# A nanobody against the aromatic surface of MsrA

How does a protein grip a surface where aromatic rings sit among charged side chains? The rings favor being covered, while the charges are costly to take out of water unless they get a polar partner in return. That was the problem posed by this site on peptide methionine sulfoxide reductase MsrA, an enzyme that repairs oxidized methionine.

Here is the target: MKATFGAGCFWHVEDLLSKTKGVKSTQVGYIGGNLPNPTYEEVCTDRTGHAEAVEVEYDPNEISYEELLDVFWNNHNPTTLNRQGPDVGIQYRSAIFYHDEKQKEVAEKSKTQLDSSGKFNDPIVTEITPAPTFYKAEEYHQKYFKKNGF

And here is the starting nanobody: EVQLVESGGGLVQPGGSLRLSCAASGRTFNFKIMAWYRQAPGKGRELVAAIVSYYRAMYADSVKGRFTISRDNAKNTLYLQMNSLRPEDTAVYYCAAIRIPRDDLTVGDPEAYDYWGQGTLVTVSS

Co-folded model of the target and the binder:
Amino acid sequence: MKATFGAGCFWHVEDLLSKTKGVKSTQVGYIGGNLPNPTYEEVCTDRTGHAEAVEVEYDPNEISYEELLDVFWNNHNPTTLNRQGPDVGIQYRSAIFYHDEKQKEVAEKSKTQLDSSGKFNDPIVTEITPAPTFYKAEEYHQKYFKKNGF
Amino acid sequence: EVQLVESGGGLVQPGGSLRLSCAASGRTFNFKIMAWYRQAPGKGRELVAAIVSYYRAMYADSVKGRFTISRDNAKNTLYLQMNSLRPEDTAVYYCAAIRIPRDDLTVGDPEAYDYWGQGTLVTVSS
């Protein structure tokens, strides 16, 4: 099954998700903007509307979508509109790109529950939208932390 | 045009500390990968530390626990805090950045870096 998340720098997010049990493969890419087949440089202008995102293939018998969401929520700041720490821009936004109605329902429920939990001092701003075309990023971006020994 | 300018080098006694700074100038570039390299006399350049944005840093074994790399992305400035300095840390220290990563190179390969500063001399001597 597929799941797609934006949570800041996709090098970091891919490293996290690729080490999560039940995740079988990962790809980093660009999604949610208006430019087809963008380059990294074009996305970095912050004018394409694309987010940096990781798309995973996961085994639902080993990990649930709910458990993937727990990894997502616990490993970035979802309260900062169009930024992740010092990384400022639409490209670094917190986002869940759902692939079916079940994922939509679970994601919206988890956002609402987390918002009401008091875990964060500010409202959760994570975008929850249907997954449009995912554009795989340049090969040098794939598994970057693993390739460079981080 | 992107330029990297190091500062903070100097003469220090063994056991002392220095803080190096590297100012990145040039509009619109926020490098995800920056590094400190050093070159001792008669030796090649060697990686000291590298950092990916604010997320993760790596260090050469010879400096782990003594040196700390950090960056201030708002100021486009890279830092190297050097503590417990030893005579073998004597070198010219270079700031470097990757603009276009290559599949066949890693952060430990000097050829991977598109921009280099001119260096700042650190001398550790009694």

Residues are numbered sequentially along each chain, not by an antibody scheme. Every structure and every change in binding here came from computation, and none was measured. Each variant was made from the best design so far, which I will call the template, and was compared with it.

## CDR2 and its surroundings

We begin with Ala57→Tyr in the binder's CDR2 loop, where the alanine only grazed the target's Phe150. Predicted binding with this swap improved, and the variant became the template.

The tyrosine hardly reached Phe150 either, but contacts shifted elsewhere. Binder Lys32 moved its salt bridge from target Glu52 to Asp87, binder Ser53 settled against target Trp11 and Phe145, and framework Asn73 left target Pro86. Any benefit was probably indirect, through the way the loop sat.

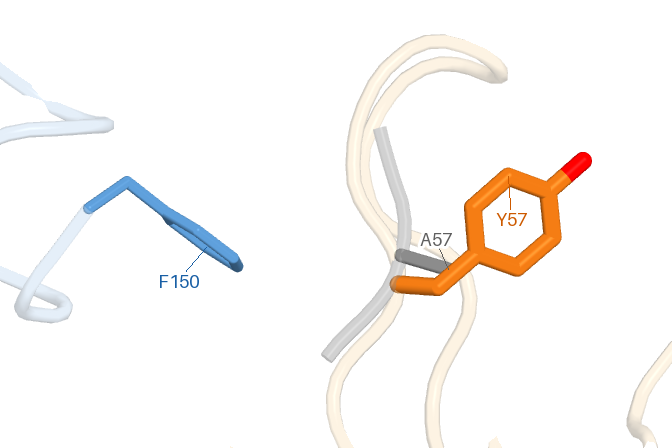
Ala57→Tyr beside target Phe150, with the old side chain in gray, the new one in orange and the target in blue. Here and below, any dashes link polar atoms that lie close in one sampled model; a bond that most other predictions lack is treated as absent in the text.

The next variant combined Ser53→Thr, Tyr54→Asp and, in CDR3, Arg102→Met. The serine lay against target Trp11 and Phe145, the tyrosine against Pro86 and Asp87, and the arginine brushed Tyr140. Versus the template, this variant was probably the weaker binder. It could not be placed reliably on the target. An aspartate beside the target's Asp87 might be repelled, but the three effects cannot be separated.

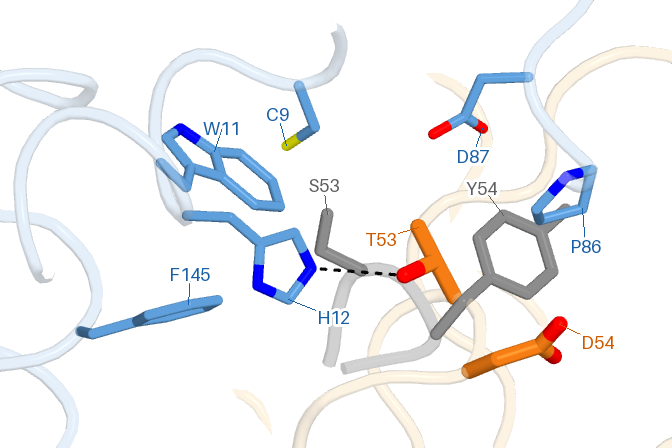
Ser53→Thr and Tyr54→Asp among target Cys9, Trp11, His12, Pro86, Asp87 and Phe145.

Now take Arg56→Ser, Asp103→Ala and Val107→Leu. The arginine formed a salt bridge with target Asp15 and rested on Phe145 and Phe150. The aspartate met target Glu139 and Tyr140, hydrogen bonding to the latter's backbone, and the valine's backbone bonded to target Asn148. Given these swaps, the binder was expected to bind the target far worse. No dependable structure emerged, so the loss of polar contacts in two loops at once is only a plausible explanation.

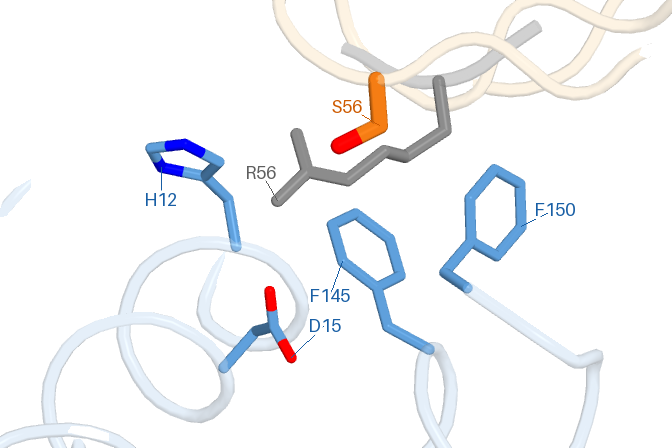
Arg56→Ser with target His12, Asp15, Phe145 and Phe150.

Then came Tyr57→Pro, Met58→Tyr and Thr106→Asn. The tyrosine skimmed target Phe150, the methionine pressed against that ring, and the threonine lay on target Asn148. In the model, these swaps appeared to leave the binder much worse at binding the target. Its position was uncertain. Proline may have distorted the CDR2 backbone, or the new ring at 58 may have crowded the interface, but no single swap can be blamed.

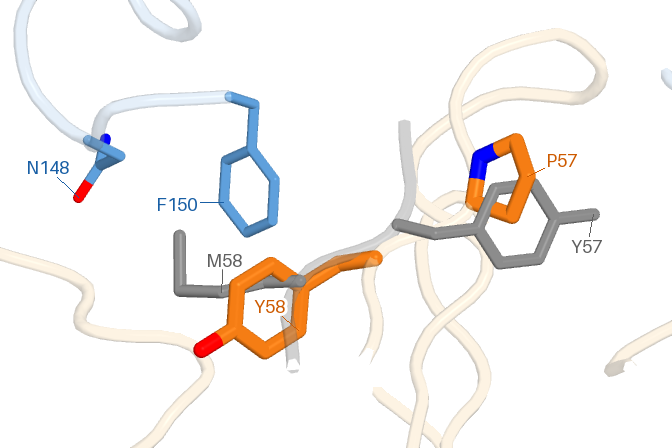
Met58→Tyr and Tyr57→Pro near target Asn148 and Phe150.

## The aromatic wall and target Asp15

The template still carried only Ala57→Tyr when Arg56→Leu replaced the side chain that spanned target Asp15, Phe145 and Phe150. Following this swap, predicted binding to the target was reduced. There was no trustworthy pose to inspect. Leucine can cover a ring, but it has neither a flat face nor a hydrogen-bonding tip, and this partly polar spot may reward both.

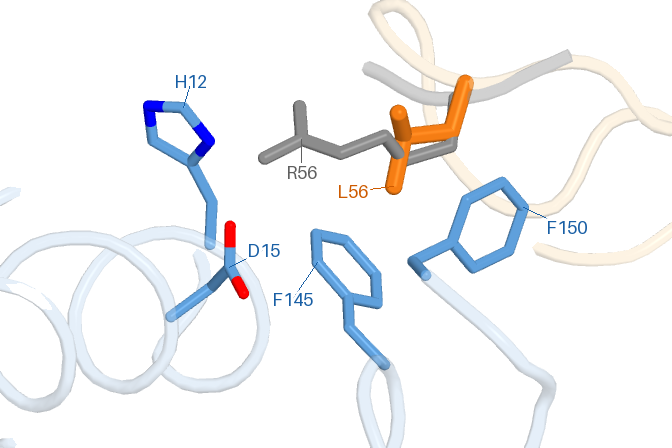
Arg56→Leu with target His12, Asp15, Phe145 and Phe150.

Arg56→Trp replaced the same arginine, with its salt bridge and its two phenylalanine neighbors on the target. Computed binding with tryptophan worsened sharply. Again the complex was poorly defined. My reading is that the rigid double ring was too bulky for the space, or could not aim its polar group at a partner.

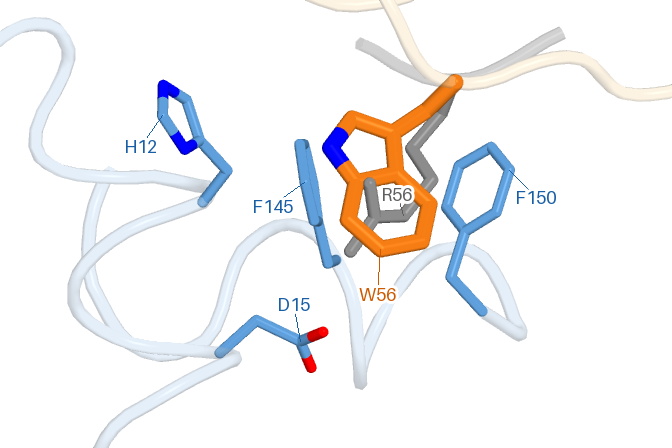
Arg56→Trp with target His12, Asp15, Phe145 and Phe150.

Over in CDR1, Ile33→Phe changed a residue that nestled against target Trp11 and Tyr144. Versus the template, the phenylalanine variant was probably by far the weaker binder. Its contacts could not be assigned with confidence. Both side chains are hydrophobic, so shape is the likely issue: a longer, flat ring may not fit where the compact isoleucine did.

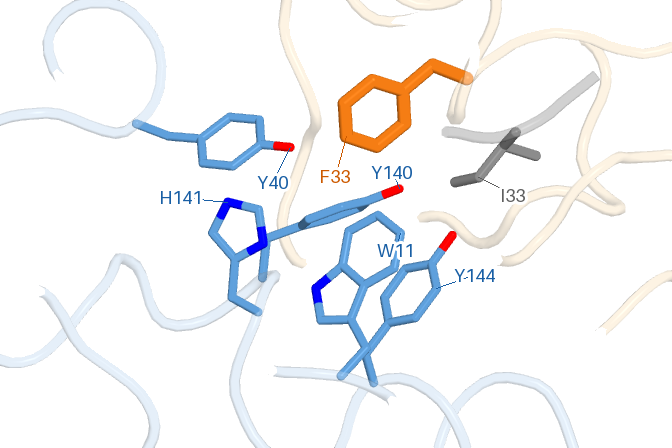
Ile33→Phe among target Trp11, Tyr40, Tyr140, His141 and Tyr144.

Another variant joined Arg56→Tyr to Ile100→Pro and Pro101→Gly in CDR3. The arginine held target Asp15 and the two phenylalanines, the isoleucine touched target Tyr140, and the proline sat against Trp11, Tyr140 and Tyr144. Given all three, the binder was predicted to bind the target far worse. No clear arrangement was found. Shifting a proline and introducing a flexible glycine could have reshaped CDR3, though this variant did not isolate any of its swaps.

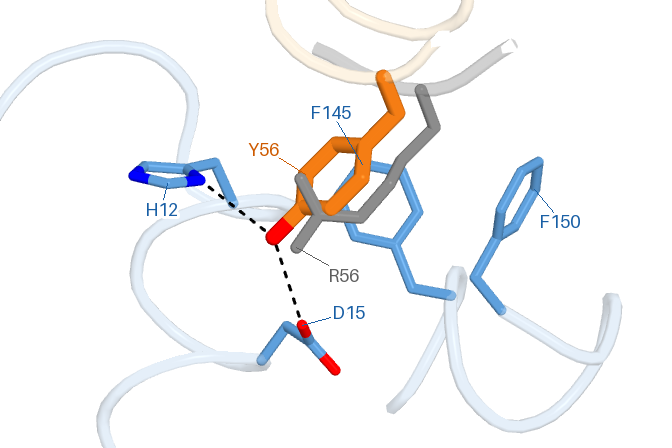
Arg56→Tyr with target His12, Asp15, Phe145 and Phe150.

## Along the target from Tyr140 to Phe150

Consider Asp103→Asn alone. The aspartate lay against target Glu139 and Tyr140 and made a hydrogen bond to the backbone of Tyr140. In the model, the swap appeared to leave the binder better at binding the target, and it joined Tyr57 in the template.

The asparagine kept only a glancing contact with Tyr140, so added contacts do not explain the gain. Perhaps it helped to remove a negative charge near the target's Glu139 while keeping a small polar side chain.

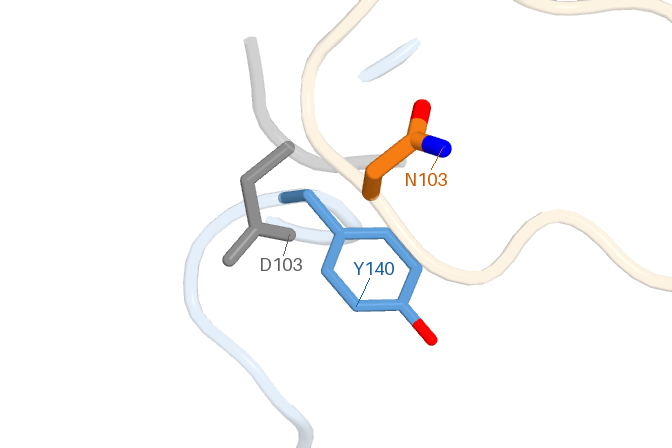
Asp103→Asn beside target Tyr140, with the old binder laid onto the new pose.

On this template, Tyr57→Ala removed a ring that only just reached target Phe150. Following the swap, modelled binding to the target was reduced, so the tyrosine stayed. Alanine made the same marginal contact, while binder Val52 gained contact with target Trp11 and binder Tyr54 lost its packing against target Asp87. This again suggested that position 57 acted through its neighbors in the loop.

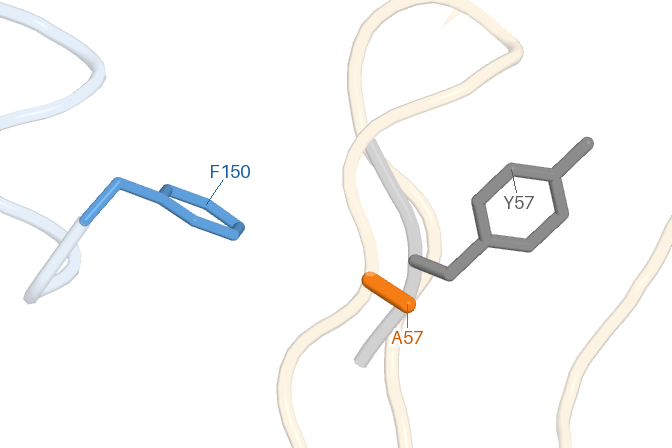
Tyr57→Ala beside target Phe150.

Next, Tyr57→Ala came together with Arg102→Met and Gly108→Arg. The tyrosine grazed target Phe150, the arginine grazed target Tyr140, and the glycine had no lasting partner on the target. Predicted binding with these swaps improved, and all three were carried into the template alongside Asn103.

Met102 now lay against target Tyr40 and Glu41, while Ala57 remained marginal and Arg108 made no consistent contact. In CDR2, Ala50, Val52 and Met58 gained contacts with target Phe150, Trp11 and Gly149 respectively, and Ser53 drew away from target Trp11 and Phe145. Since the alanine alone had been unfavorable, the gain presumably involved the CDR3 swaps. Methionine against a tyrosine ring is an appealing explanation, but an indirect effect of Arg108 cannot be excluded.

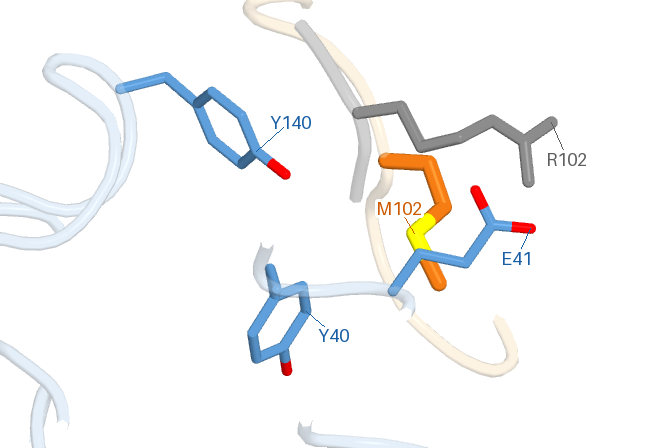
Arg102→Met with target Tyr40, Glu41 and Tyr140.

The following variant carried Met58→Ile, Asn103→Leu and Thr106→Tyr. The methionine covered target Gly149 and Phe150, while the asparagine and threonine lightly touched target Tyr140 and Asn148 respectively. Versus the template, this was probably a much weaker binder. It gave no reliable complex. Branching at 58, lost polarity at 103 and added bulk at 106 could each have contributed.

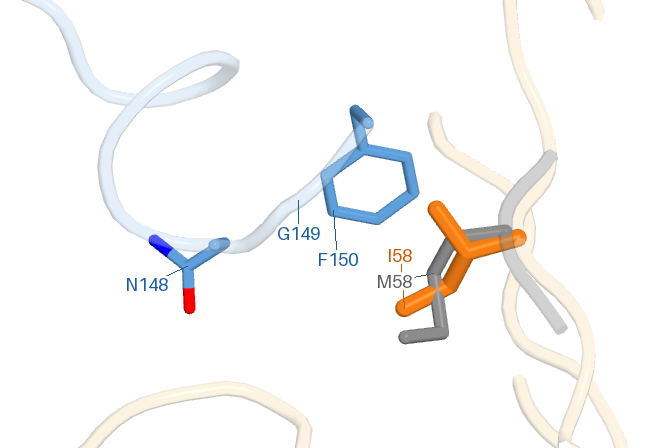
Met58→Ile near target Asn148, Gly149 and Phe150.

Met58→Gln, Pro101→Ser and Asn103→Val revisited two of those positions, with the same target neighbors. The proline rested on target Trp11, and its backbone hydrogen bonded to Tyr140. Given this set, the binder was likely, by the prediction, to bind the target far worse. Its placement was unresolved. Two nonpolar contact residues had become polar and a polar one had become nonpolar, and any of these might have been a mismatch.

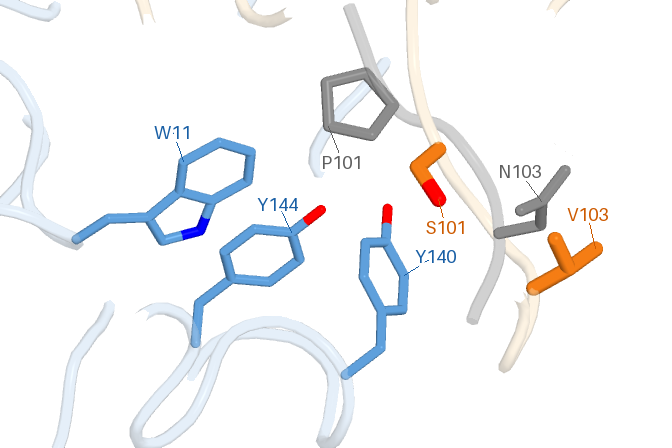
Pro101→Ser and Asn103→Val with target Trp11, Tyr140 and Tyr144.

Thr106→Ser took a methyl group from a residue that skimmed target Asn148. In the model, this appeared to leave the binder no better or worse at binding the target, and the template kept threonine. Serine made the same faint contact, which suggests that the methyl group had been doing little.

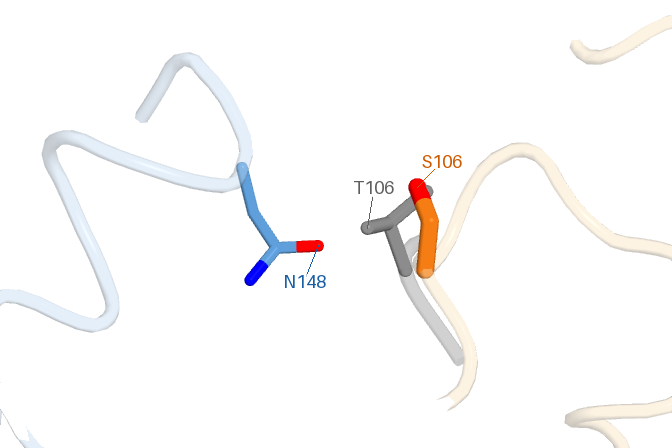
Thr106→Ser beside target Asn148.

Asn103→Ile replaced the amide at the edge of target Tyr140. Following this swap, computed binding to the target was greatly reduced. The isoleucine did find a contact, against target Glu138, but a hydrocarbon offers an acidic group no polar partner, and its branching may also have strained the loop. The result fitted the earlier variants with alanine, leucine or valine here, although those had carried other swaps too.

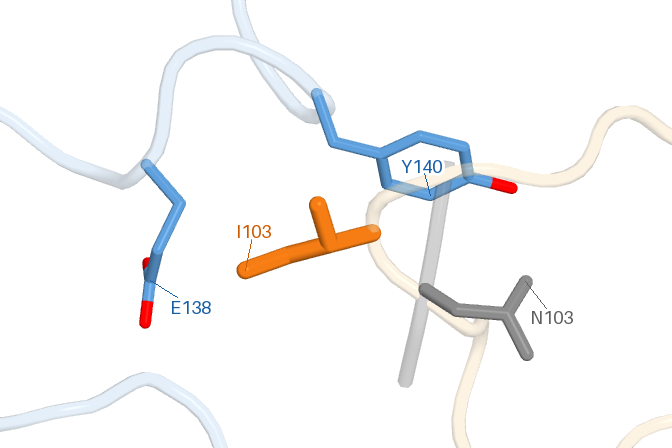
Asn103→Ile with target Glu138 and Tyr140.

## The patch around target His12 and Lys19

Back in CDR2, Arg56→Tyr was made on its own. In this template the arginine formed its salt bridge with target Asp15, lay across Phe145 and Phe150, and hydrogen bonded to the backbone of Phe150. It also sat close to the like charge of target Lys19. Predicted binding with tyrosine held about level, and the template kept arginine.

The tyrosine still covered both phenylalanines, and it both touched and hydrogen bonded to target His12. Elsewhere, binder Ala50 and Val107 lost their packing with target Phe150, as did binder Met58 with target Gly149. The salt bridge was apparently replaceable: a new hydrogen bond and relief from repulsion may have balanced what was lost.

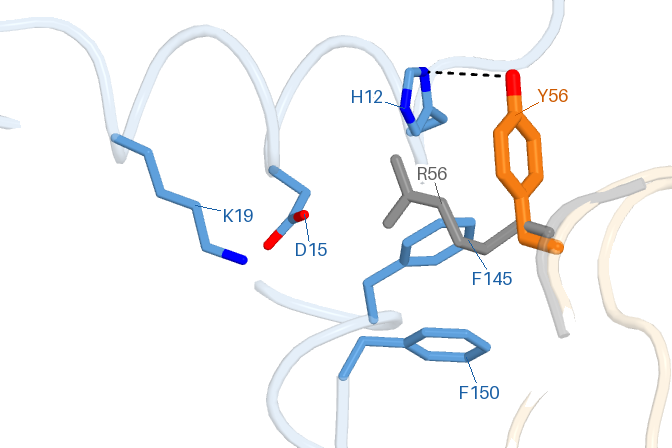
Arg56→Tyr with target His12, Asp15, Lys19, Phe145 and Phe150.

## The interface as a whole

The best design overall differed from the start by Arg102→Met, Asp103→Asn and Gly108→Arg, with position 57 back at alanine. It was predicted to bind far better than the starting nanobody, and its interface was modelled with confidence.

Here is its sequence: EVQLVESGGGLVQPGGSLRLSCAASGRTFNFKIMAWYRQAPGKGRELVAAIVSYYRAMYADSVKGRFTISRDNAKNTLYLQMNSLRPEDTAVYYCAAIRIPMNDLTVRDPEAYDYWGQGTLVTVSS

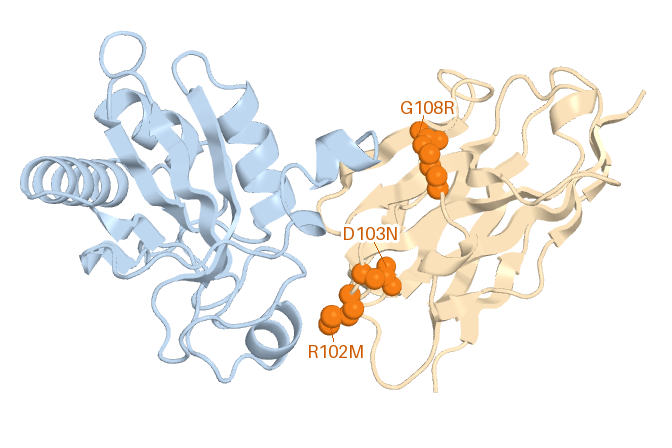
The whole final complex, with the target in pale blue, the binder in pale orange and the side chains that differ from the start as orange spheres.

So what does this target want? The predictions favor close-fitting nonpolar cover for its rings. Binder Ile33, Val52 and Pro101 gathered around target Trp11, while binder Ala50, Val52, Met58 and Val107 surrounded target Phe150. Polar partners completed the fit, with binder Lys32, Ser53 and Tyr54 all engaging target Asp87. Most of these roles rest on the modelled structure rather than on single swaps.

At binder position 56, the predictions favor a flat group with a polar tip, either arginine or tyrosine. At 103 they favor the neutral, polar asparagine. Met102 and Arg108 were favored in combination, threonine and serine served equally at 106, and tyrosine beat alanine at 57 when tested alone, although the best design did without it.

The predictions argue against phenylalanine at 33, leucine or tryptophan at 56, and isoleucine or probably similar hydrocarbons at 103. They also counsel care with binder Tyr54, Met58 and Pro101, since every variant that changed one of them fared worse, though always in the company of other swaps.